# Reading a minibinder's interface with riboflavin synthase

The starting design is a 73-residue minibinder, two helices joined by a short loop, and it has no reliably predicted way of sitting on its target, bacterial riboflavin synthase. All structures and binding changes here are computed predictions, not measurements.

Target sequence: MFTGIIEETGTVESFTKGDDAWKLRLATRLPREDIAPGDSIAINGCCLTVTGFDADFIRFDLLEETYRLTNIGKLAPGSAVNLECSLRFGGKMGGHFVTGHIDGQGVIEIFEQRGSDYYLRVKAPAGTGLNLIEKGSIAIDGISLTVAEVEGDTFAVWLIPTTITVTNLRTRRPGDHVNLEFDMLGKYVQKLAAAHLVGQTQAA

Starting binder: HMSDEEYEALQQLVYDILRDDHRAYREEMMEMLKRGRITEEEFDAKMAAFEAYLDVTKEKALEILREMYEASQ

Here is the predicted structure of the unmutated complex.
């Protein structure tokens, strides 16, 4: 489990297909004393297992499904990624509960400064807007954010400058793909709405 | 229109989803404890944090359901 509070960014050193998995190698300043092989780290909100590390790099193996379904499959050497270690005893519980299971990818439509803050508008996958709740939470590339606006499958968030500078959002532009994880509350609301609609259709 | 019977059934659906999510998370944390990945203290802390989050989620979900019910009258 994660919180959606990004601890550090990393830079892709290499990303290649190996014999039995995709091999990802990241350069990062994450403290190594808190990492062991087999640990979970969220990379752009996608939970991956550490296979090894040294002072310079951390290594991960990816399933083909993860490569296809998340923006991890779009990484190249030099790409910036968000990093969060899994929850630890006594860790601060900021943000919201983030599972590290990506629900889909969104596409940035608008990303621009408006006043002192930044406006980010994202098109979510078709039919997923029911999982979005104004003033509810969402994870975008593993970043816990508050949904400000919802229109169909499109939503927007407001960002303070600090969030831009400390995350991979400093590298993002319109047209870029971001990993999305919808909040548990939104999933519950969607299930309630679906169950109510079915009940209305079957009541005669 | 949402009948009283449907409203009660949807309330129960909220409780059932919460129960299933709690069970799944607890099973995951128990496995981590068995493997020595977390201590008993860490297990208790993780469960307490998740349960507090589920309580907040429950209250919000039930409030939304109540608003749907009232709007349907």
């Amino acid at each position: 489990m994660f919180t959606g509070i990004i601890e550090e960014t990393g830079t892709v050193e290499s990303f290649t297909k190996g014999d039995d998995a995709w091999k990802l190698r990241l350069a990062t300043r994450l403290p190594r004393e808190d990492i062991a092989p087999g640990d979970s780290i969220a990379i752009n909100g996608c939970c991956l297992t550490v296979t090894g590390f040294d002072a310079d790099f951390i290594r991960f193996d990816l399933l083909e499904e993860t490569y296809r379904l998340t923006n991890i499959g779009k990484l190249a050497p030099g790409s910036a990624v968000n990093l969060e270690c899994s929850l630890r005893f006594g860790g601060k519980m900021g943000g919201h509960f983030v599972t590290g299971h990506i629900d889909g990818q969104g596409v940035i439509e608008i990303f621009e400064q408006r006043g002192s803050d930044y406006y980010l508008r994202v098109k979510a996958p078709a039919g997923t807007g029911l999982n979005l709740i104004e003033k509810g939470s969402i994870a975008i590339d593993g970043i816990s954010l508050t949904v400000a606006e919802v229109e169909g499958d499109t939503f927007a968030v407001w960002l303070i400058p600090t969030t831009i500078t400390v995350t991979n959002l400093r590298t993002r532009r319109p047209g870029d793909h971001v990993n999305l994880e919808f909040d548990m509350l939104g999933k519950y609301v969607q299930k309630l709405a679906a169950a109510h609609l079915v009940g209305q259709t079957q009541a005669a | 229109h949402m009948s009283d019977e449907e409203y009660e059934a949807l309330q129960q659906l909220v409780y059932d989803i919460l129960r299933d999510d709690h069970r799944a998370y607890r099973e995951e944390m128990m496995e981590m404890l068995k493997r020595g990945r977390i201590t008993e203290e860490e297990f208790d802390a993780k469960m307490a944090a998740f349960e507090a989050y589920l309580d907040v989620t429950k209250e919000k979900a039930l409030e939304i359901l109540r608003e749907m019910y009232e709007a349907s009258q």

Each mutant carries one new binder mutation and is compared with the design it comes from, the best so far, which I call the incumbent.

## E6Y

The complex formed by the target and the E6Y mutant is likely looser than with the starting design. In the binder's first helix, a negatively charged side chain gives way to a bulky aromatic one. Neither version docks convincingly, so I can't tie the loss to a contact.

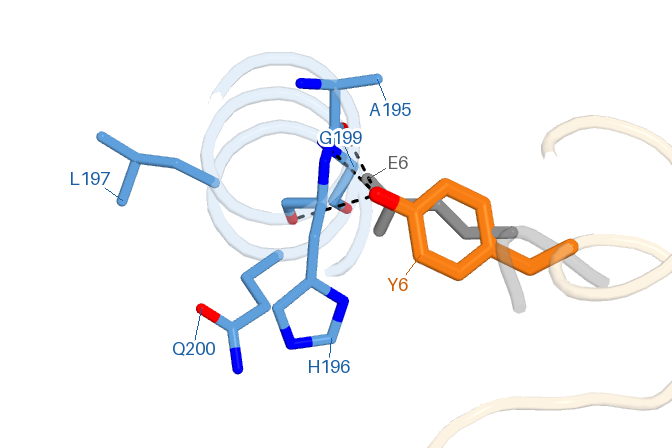
E6Y with target A195, H196, L197, G199 and Q200, showing the old side chain in gray, the new one in orange and target residues in blue. Dashes in these pictures mark polar contacts in a single prediction; the text goes by what most predictions agree on, which may be fewer bonds.

## D21F

The predicted interaction with the target suffers with D21F. Phenylalanine removes a charge and a hydrogen-bond acceptor from the first helix while adding bulk. Any of these could matter, but the placement is uncertain before and after, and D21 stays.

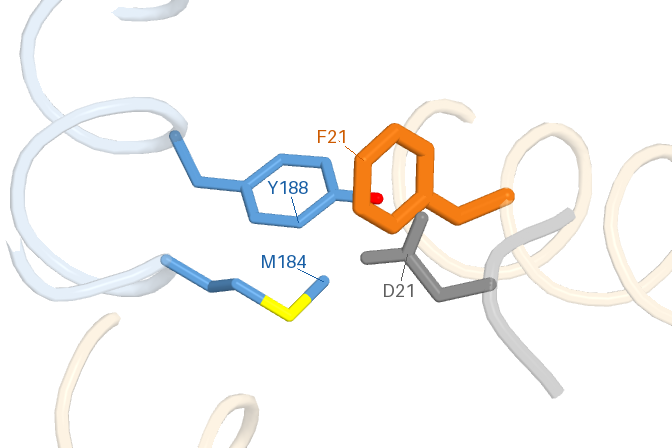
D21F with target M184 and Y188.

## M29Q

With M29Q in place, predicted binding stays about level. Glutamine is a polar replacement of similar length for this first-helix methionine. The binder still finds no dependable position, and the mutation is not kept.

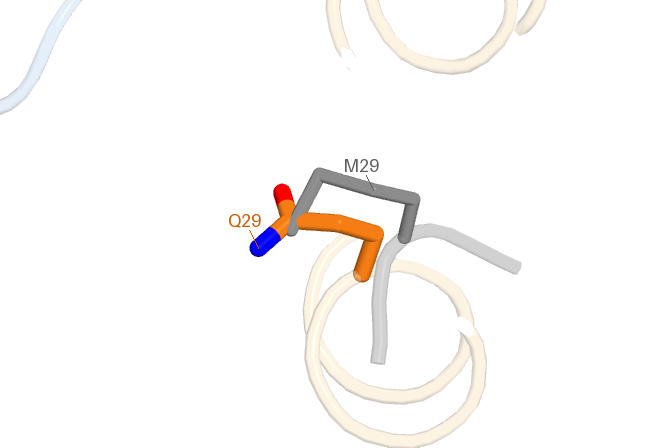
M29Q, with no target residue near enough to draw.

## L54F

Here's my read on L54F: probably a loss in affinity. This second-helix position stays hydrophobic but acquires a larger, rigid ring. Size may be the trouble, though neither complex is certain enough to show it.

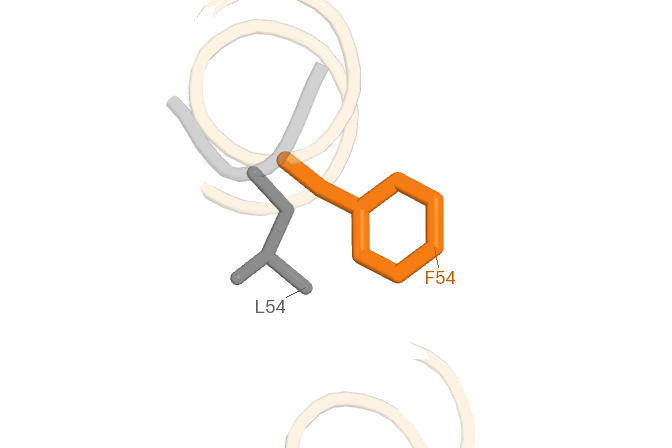
L54F, with the old binder overlaid on the new pose and no target residue close enough to draw.

## L54W

The predicted outcome for L54W is a loss of affinity. Tryptophan is larger still, and the docking remains unresolved. Since both aromatics fare worse, I infer that the position prefers something leucine-sized. The starting design remains the incumbent.

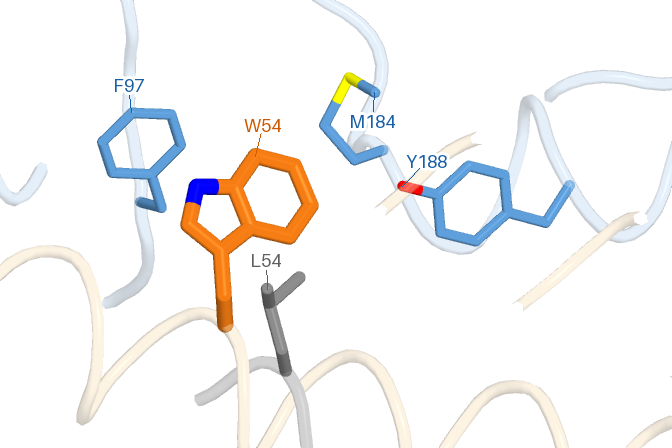
L54W with target F97, M184 and Y188.

## L18V

The complex with the binder bearing L18V is likely far tighter than with the incumbent. The leucine version has no trustworthy placement, whereas the mutant settles into a defined one, with V18 in the first helix resting against target Y188.

Valine is one carbon shorter and branches closer to the backbone. It generally favors helices less than leucine does, so I suspect the benefit comes from fit: a shorter side chain may let the helix approach the tyrosine ring. L18V is carried forward.

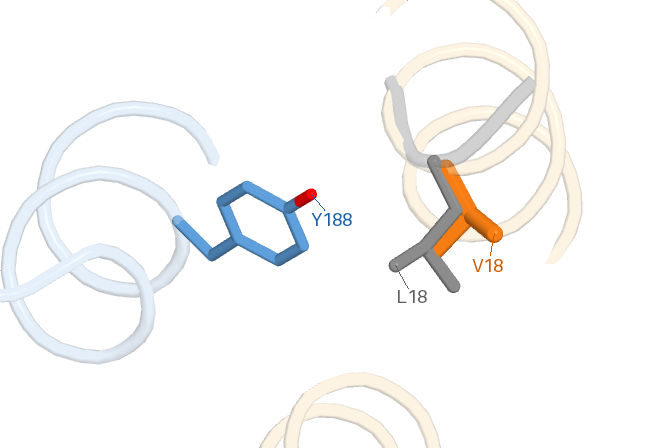
L18V with target Y188.

## L54F, revisited

The modelled interaction suffers badly when L54F is added to the new incumbent. Binder L54 only grazes target M184 and Y188. Phenylalanine presses against both, but binder F50, one turn away, loses its packing against M184.

The ring plausibly gains its contacts at a neighbor's expense, which fits the earlier losses with aromatics here. A light contact doesn't necessarily mean there is room to fill. L54 stays.

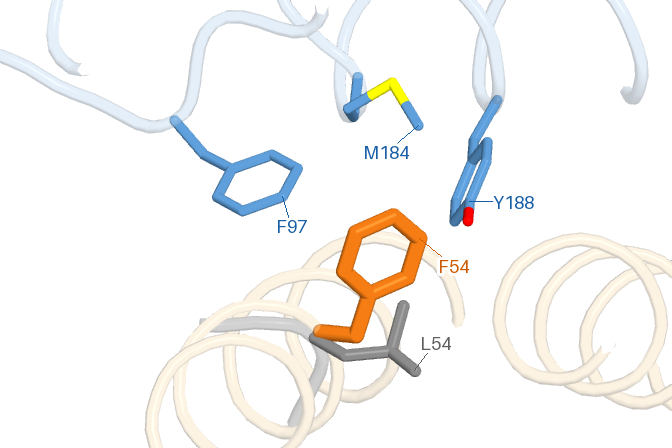
L54F with target F97, M184 and Y188.

## Y53F

With Y53F in place, computed binding holds roughly steady. Binder Y53, in the second helix, lies against target F97 and M184 and hydrogen-bonds to D183. Phenylalanine keeps the packing but lacks the hydroxyl for that bond, and binder Y25 also loses contact with target F97. The ring seems to supply most of what this position offers. The incumbent keeps its tyrosine.

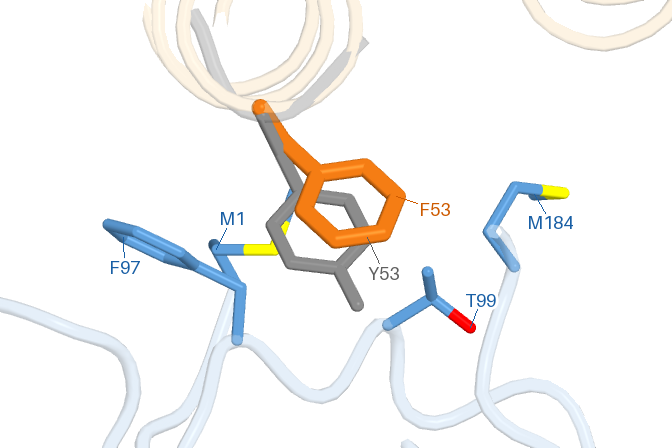
Y53F with target M1, F97, T99 and M184, the old binder overlaid on the new pose.

## T57F

My read on T57F is a large predicted loss in affinity. Binder T57 nestles against target M184, L185 and Y188, and with phenylalanine there the binder can no longer be placed with confidence. A snug spot on the second helix that suits threonine probably cannot accept a benzyl group. T57 stays.

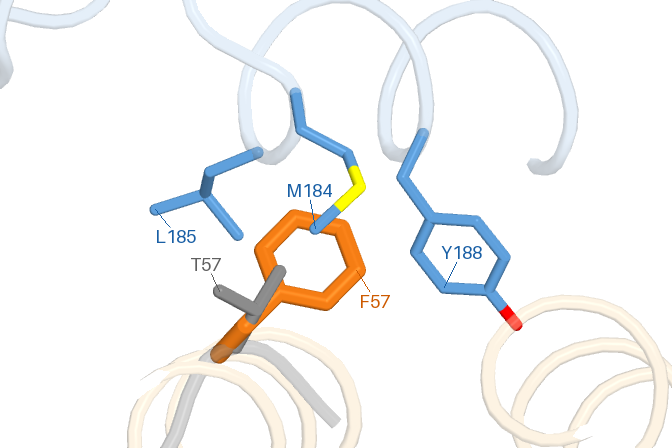
T57F with target M184, L185 and Y188.

## E6L

For E6L, the prediction is a loss of affinity. Binder E6 hydrogen-bonds to target H196. Leucine cannot, and instead touches target G199, while binder L10 picks up contact with H196. The added packing apparently doesn't repay the lost bond. Together with E6Y, this suggests that the position prefers its carboxylate, which is retained.

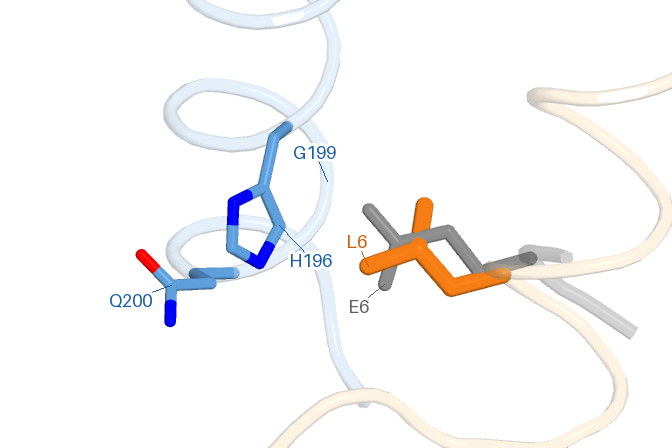
E6L with target H196, G199 and Q200.

## I17M

The target likely forms a tighter complex with the I17M mutant than with the incumbent. Binder I17, in the first helix, contacts target Y188 and K191. Methionine keeps both partners, and a hydrogen bond appears between its backbone and Y188, although binder Y53 loses its packing against target M184.

An unbranched, flexible side chain may let the helix settle better against the tyrosine. Because the new bond uses the backbone, the side chain's part in it would be indirect. I17M joins L18V in the incumbent.

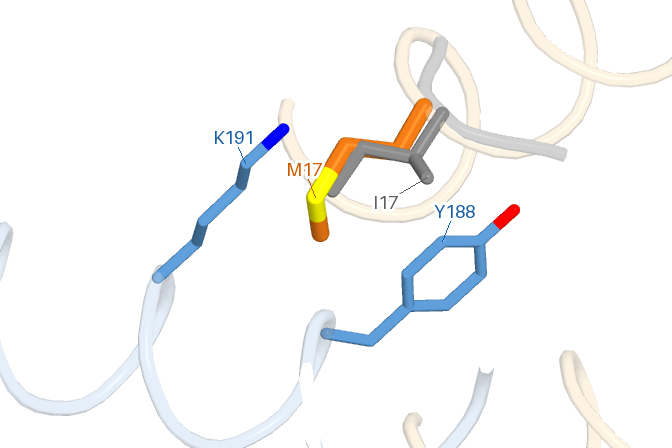
I17M with target Y188 and K191.

## V14I

The predicted interaction is essentially unaffected by V14I. Both side chains lean on target L192 from the first helix. This hydrophobic contact appears to tolerate an extra carbon without rewarding it, so V14 stays.

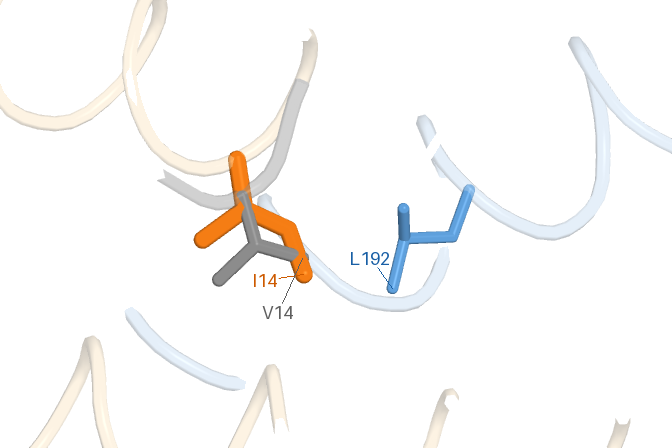
V14I with target L192.

## E41D

With E41D in place, binding is expected to stay level. This second-helix residue only brushes target F89, whether it is glutamate or aspartate. Shortening a peripheral side chain while keeping its charge plausibly changes little, and the incumbent stands.

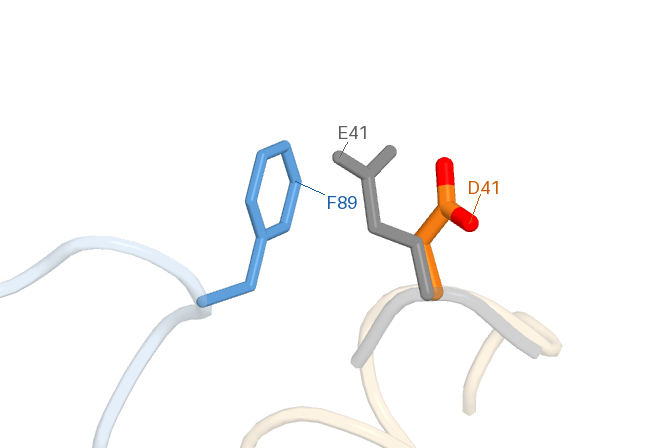
E41D with target F89.

## H1S

Here's my read on H1S: probably no real difference in affinity. The binder's first residue lies outside the helix and skims target H196 and Q200 in both versions. There seems to be little interaction to lose, and H1 is kept.

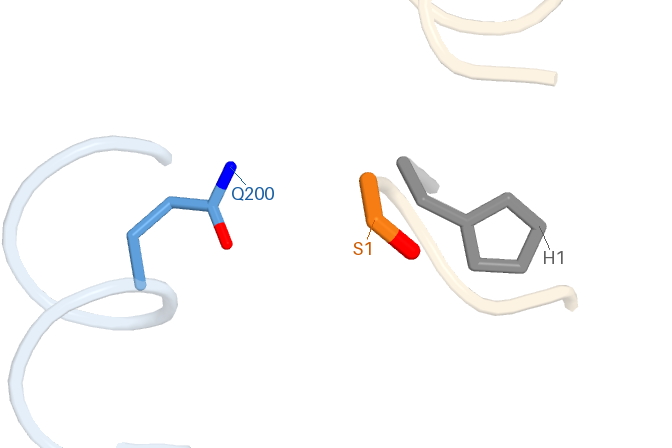
H1S with target Q200.

## D21N

The predicted outcome for D21N is no appreciable change in affinity. Binder D21 both touches and hydrogen-bonds to target Y188. Asparagine does the same and also reaches target M184. Elsewhere, binder V18 gains a backbone hydrogen bond to Y188, and binder R37 and Y53 gain contacts with target G38 and M184, respectively.

These extra contacts bring no clear benefit, so D21 stays. Given the loss with D21F, albeit on the starting design, I infer that being small and polar matters more here than being charged.

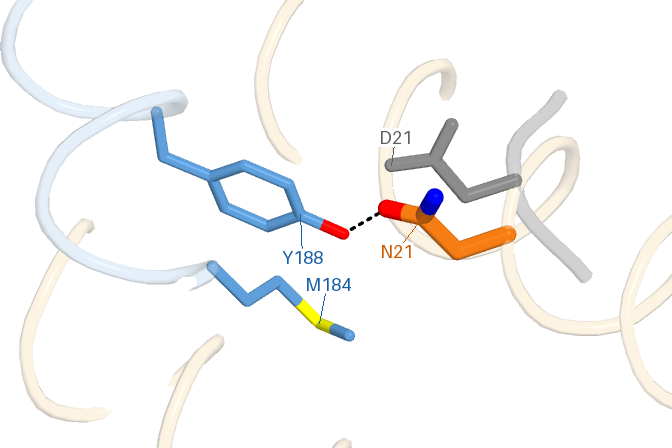
D21N with target M184 and Y188.

## M17L

The complex with the M17L mutant is likely about as tight as with the incumbent. Leucine preserves the packing against target Y188 and K191 and the backbone hydrogen bond to Y188, while binder R37 gains a salt bridge to target D39.

So methionine's sulfur and straight chain both look dispensable. Unlike isoleucine, neither leucine nor methionine branches at the first side-chain carbon, which may be the feature that counts. M17 stays.

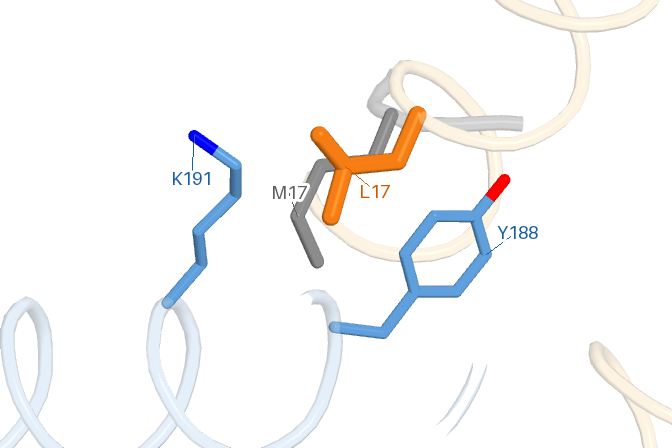
M17L with target Y188 and K191.

## A61I

The computed interaction suffers with A61I. Binder A61, in the second helix, makes only glancing contact with target L185, Y188 and L192. Isoleucine engages all of them plus V189, and binder L10 gains contact with target A195. However, binder T57 loses its packing against target M184, as does binder I64 against V189.

My interpretation is that the larger residue acts as a wedge, shifting its neighbors a turn away on either side. The alanine is kept.

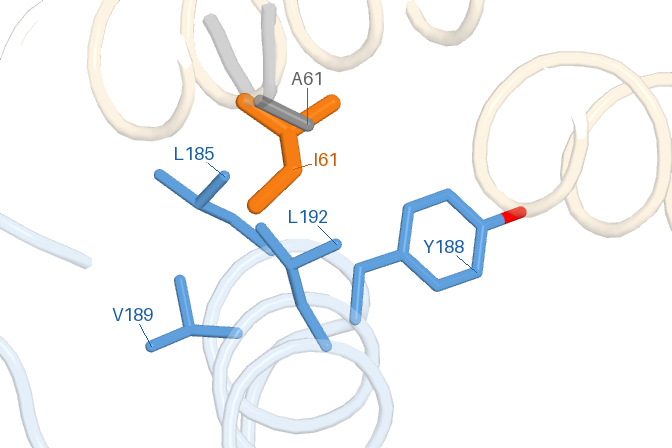
A61I with target L185, Y188, V189 and L192.

## K46N

With K46N in place, predicted binding rises sharply. Binder K46, in the second helix, hardly reaches target M1, whereas asparagine hydrogen-bonds to the backbone of G90 in a target loop. Binder E28 now packs against target M1 and hydrogen-bonds to its backbone, and binder D21 gains contact with target M184.

A short amide is a good partner for the accessible backbone around a glycine. Removing the long lysine may also clear the way for E28, though this mutant cannot separate the two effects. K46N is carried forward.

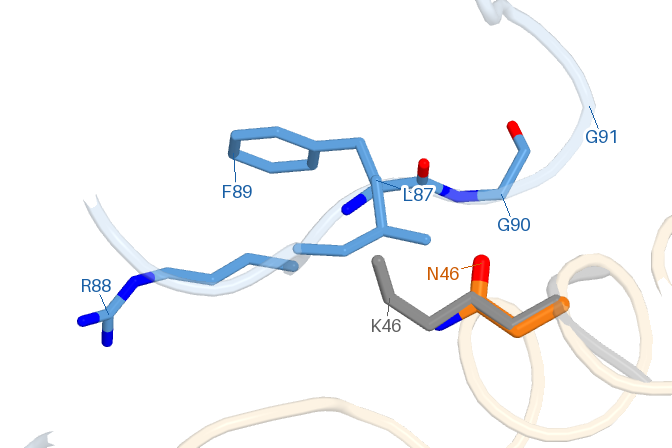
K46N with target L87, R88, F89, G90 and G91, the old binder overlaid on the new pose.

## The resulting design

The best design of the series carries I17M, L18V and K46N. It is predicted to bind far better than the start, and its interface is confidently modelled.

Final binder: HMSDEEYEALQQLVYDMVRDDHRAYREEMMEMLKRGRITEEEFDANMAAFEAYLDVTKEKALEILREMYEASQ

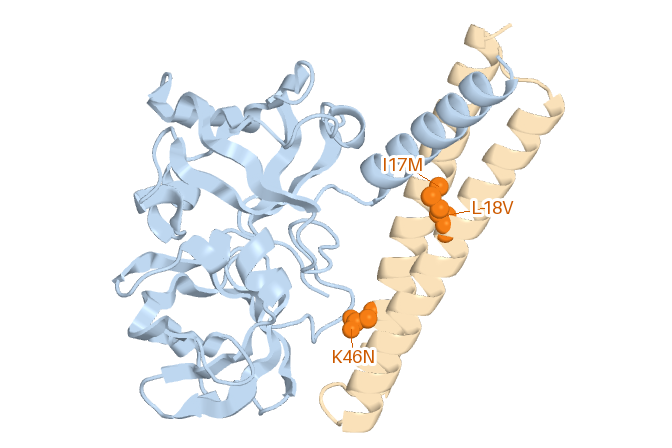
The whole final complex, with the target in pale blue, the binder in pale orange and side chains that differ from the start as orange spheres.

## What this target wants from a binder

The predictions favor a close fit around the target helix bearing M184, L185, Y188 and L192. Against Y188, the binder does best with valine at 18, methionine or leucine at 17, and a small hydrogen-bonding residue, aspartate or asparagine, at 21. Valine or isoleucine at binder position 14 covers target L192, while aromatic rings at binder positions 50 and 53 cover target F97 and M184.

Around that core, the models favor specific polar partners: binder N46 for the backbone of target G90, and binder E6 for target H196. Binder R35 and R37 also form salt bridges with target D39, though no mutant tests them. The swaps tried at binder positions 1, 29 and 41 make little difference.

The main thing to avoid is extra bulk on the second helix, where the predictions prefer L54, T57 and A61 to every larger replacement tried. They also disfavor trading binder E6 or D21 for greasier residues. Judge a mutation by the whole interface, because a side chain can gain contacts while its neighbors lose theirs.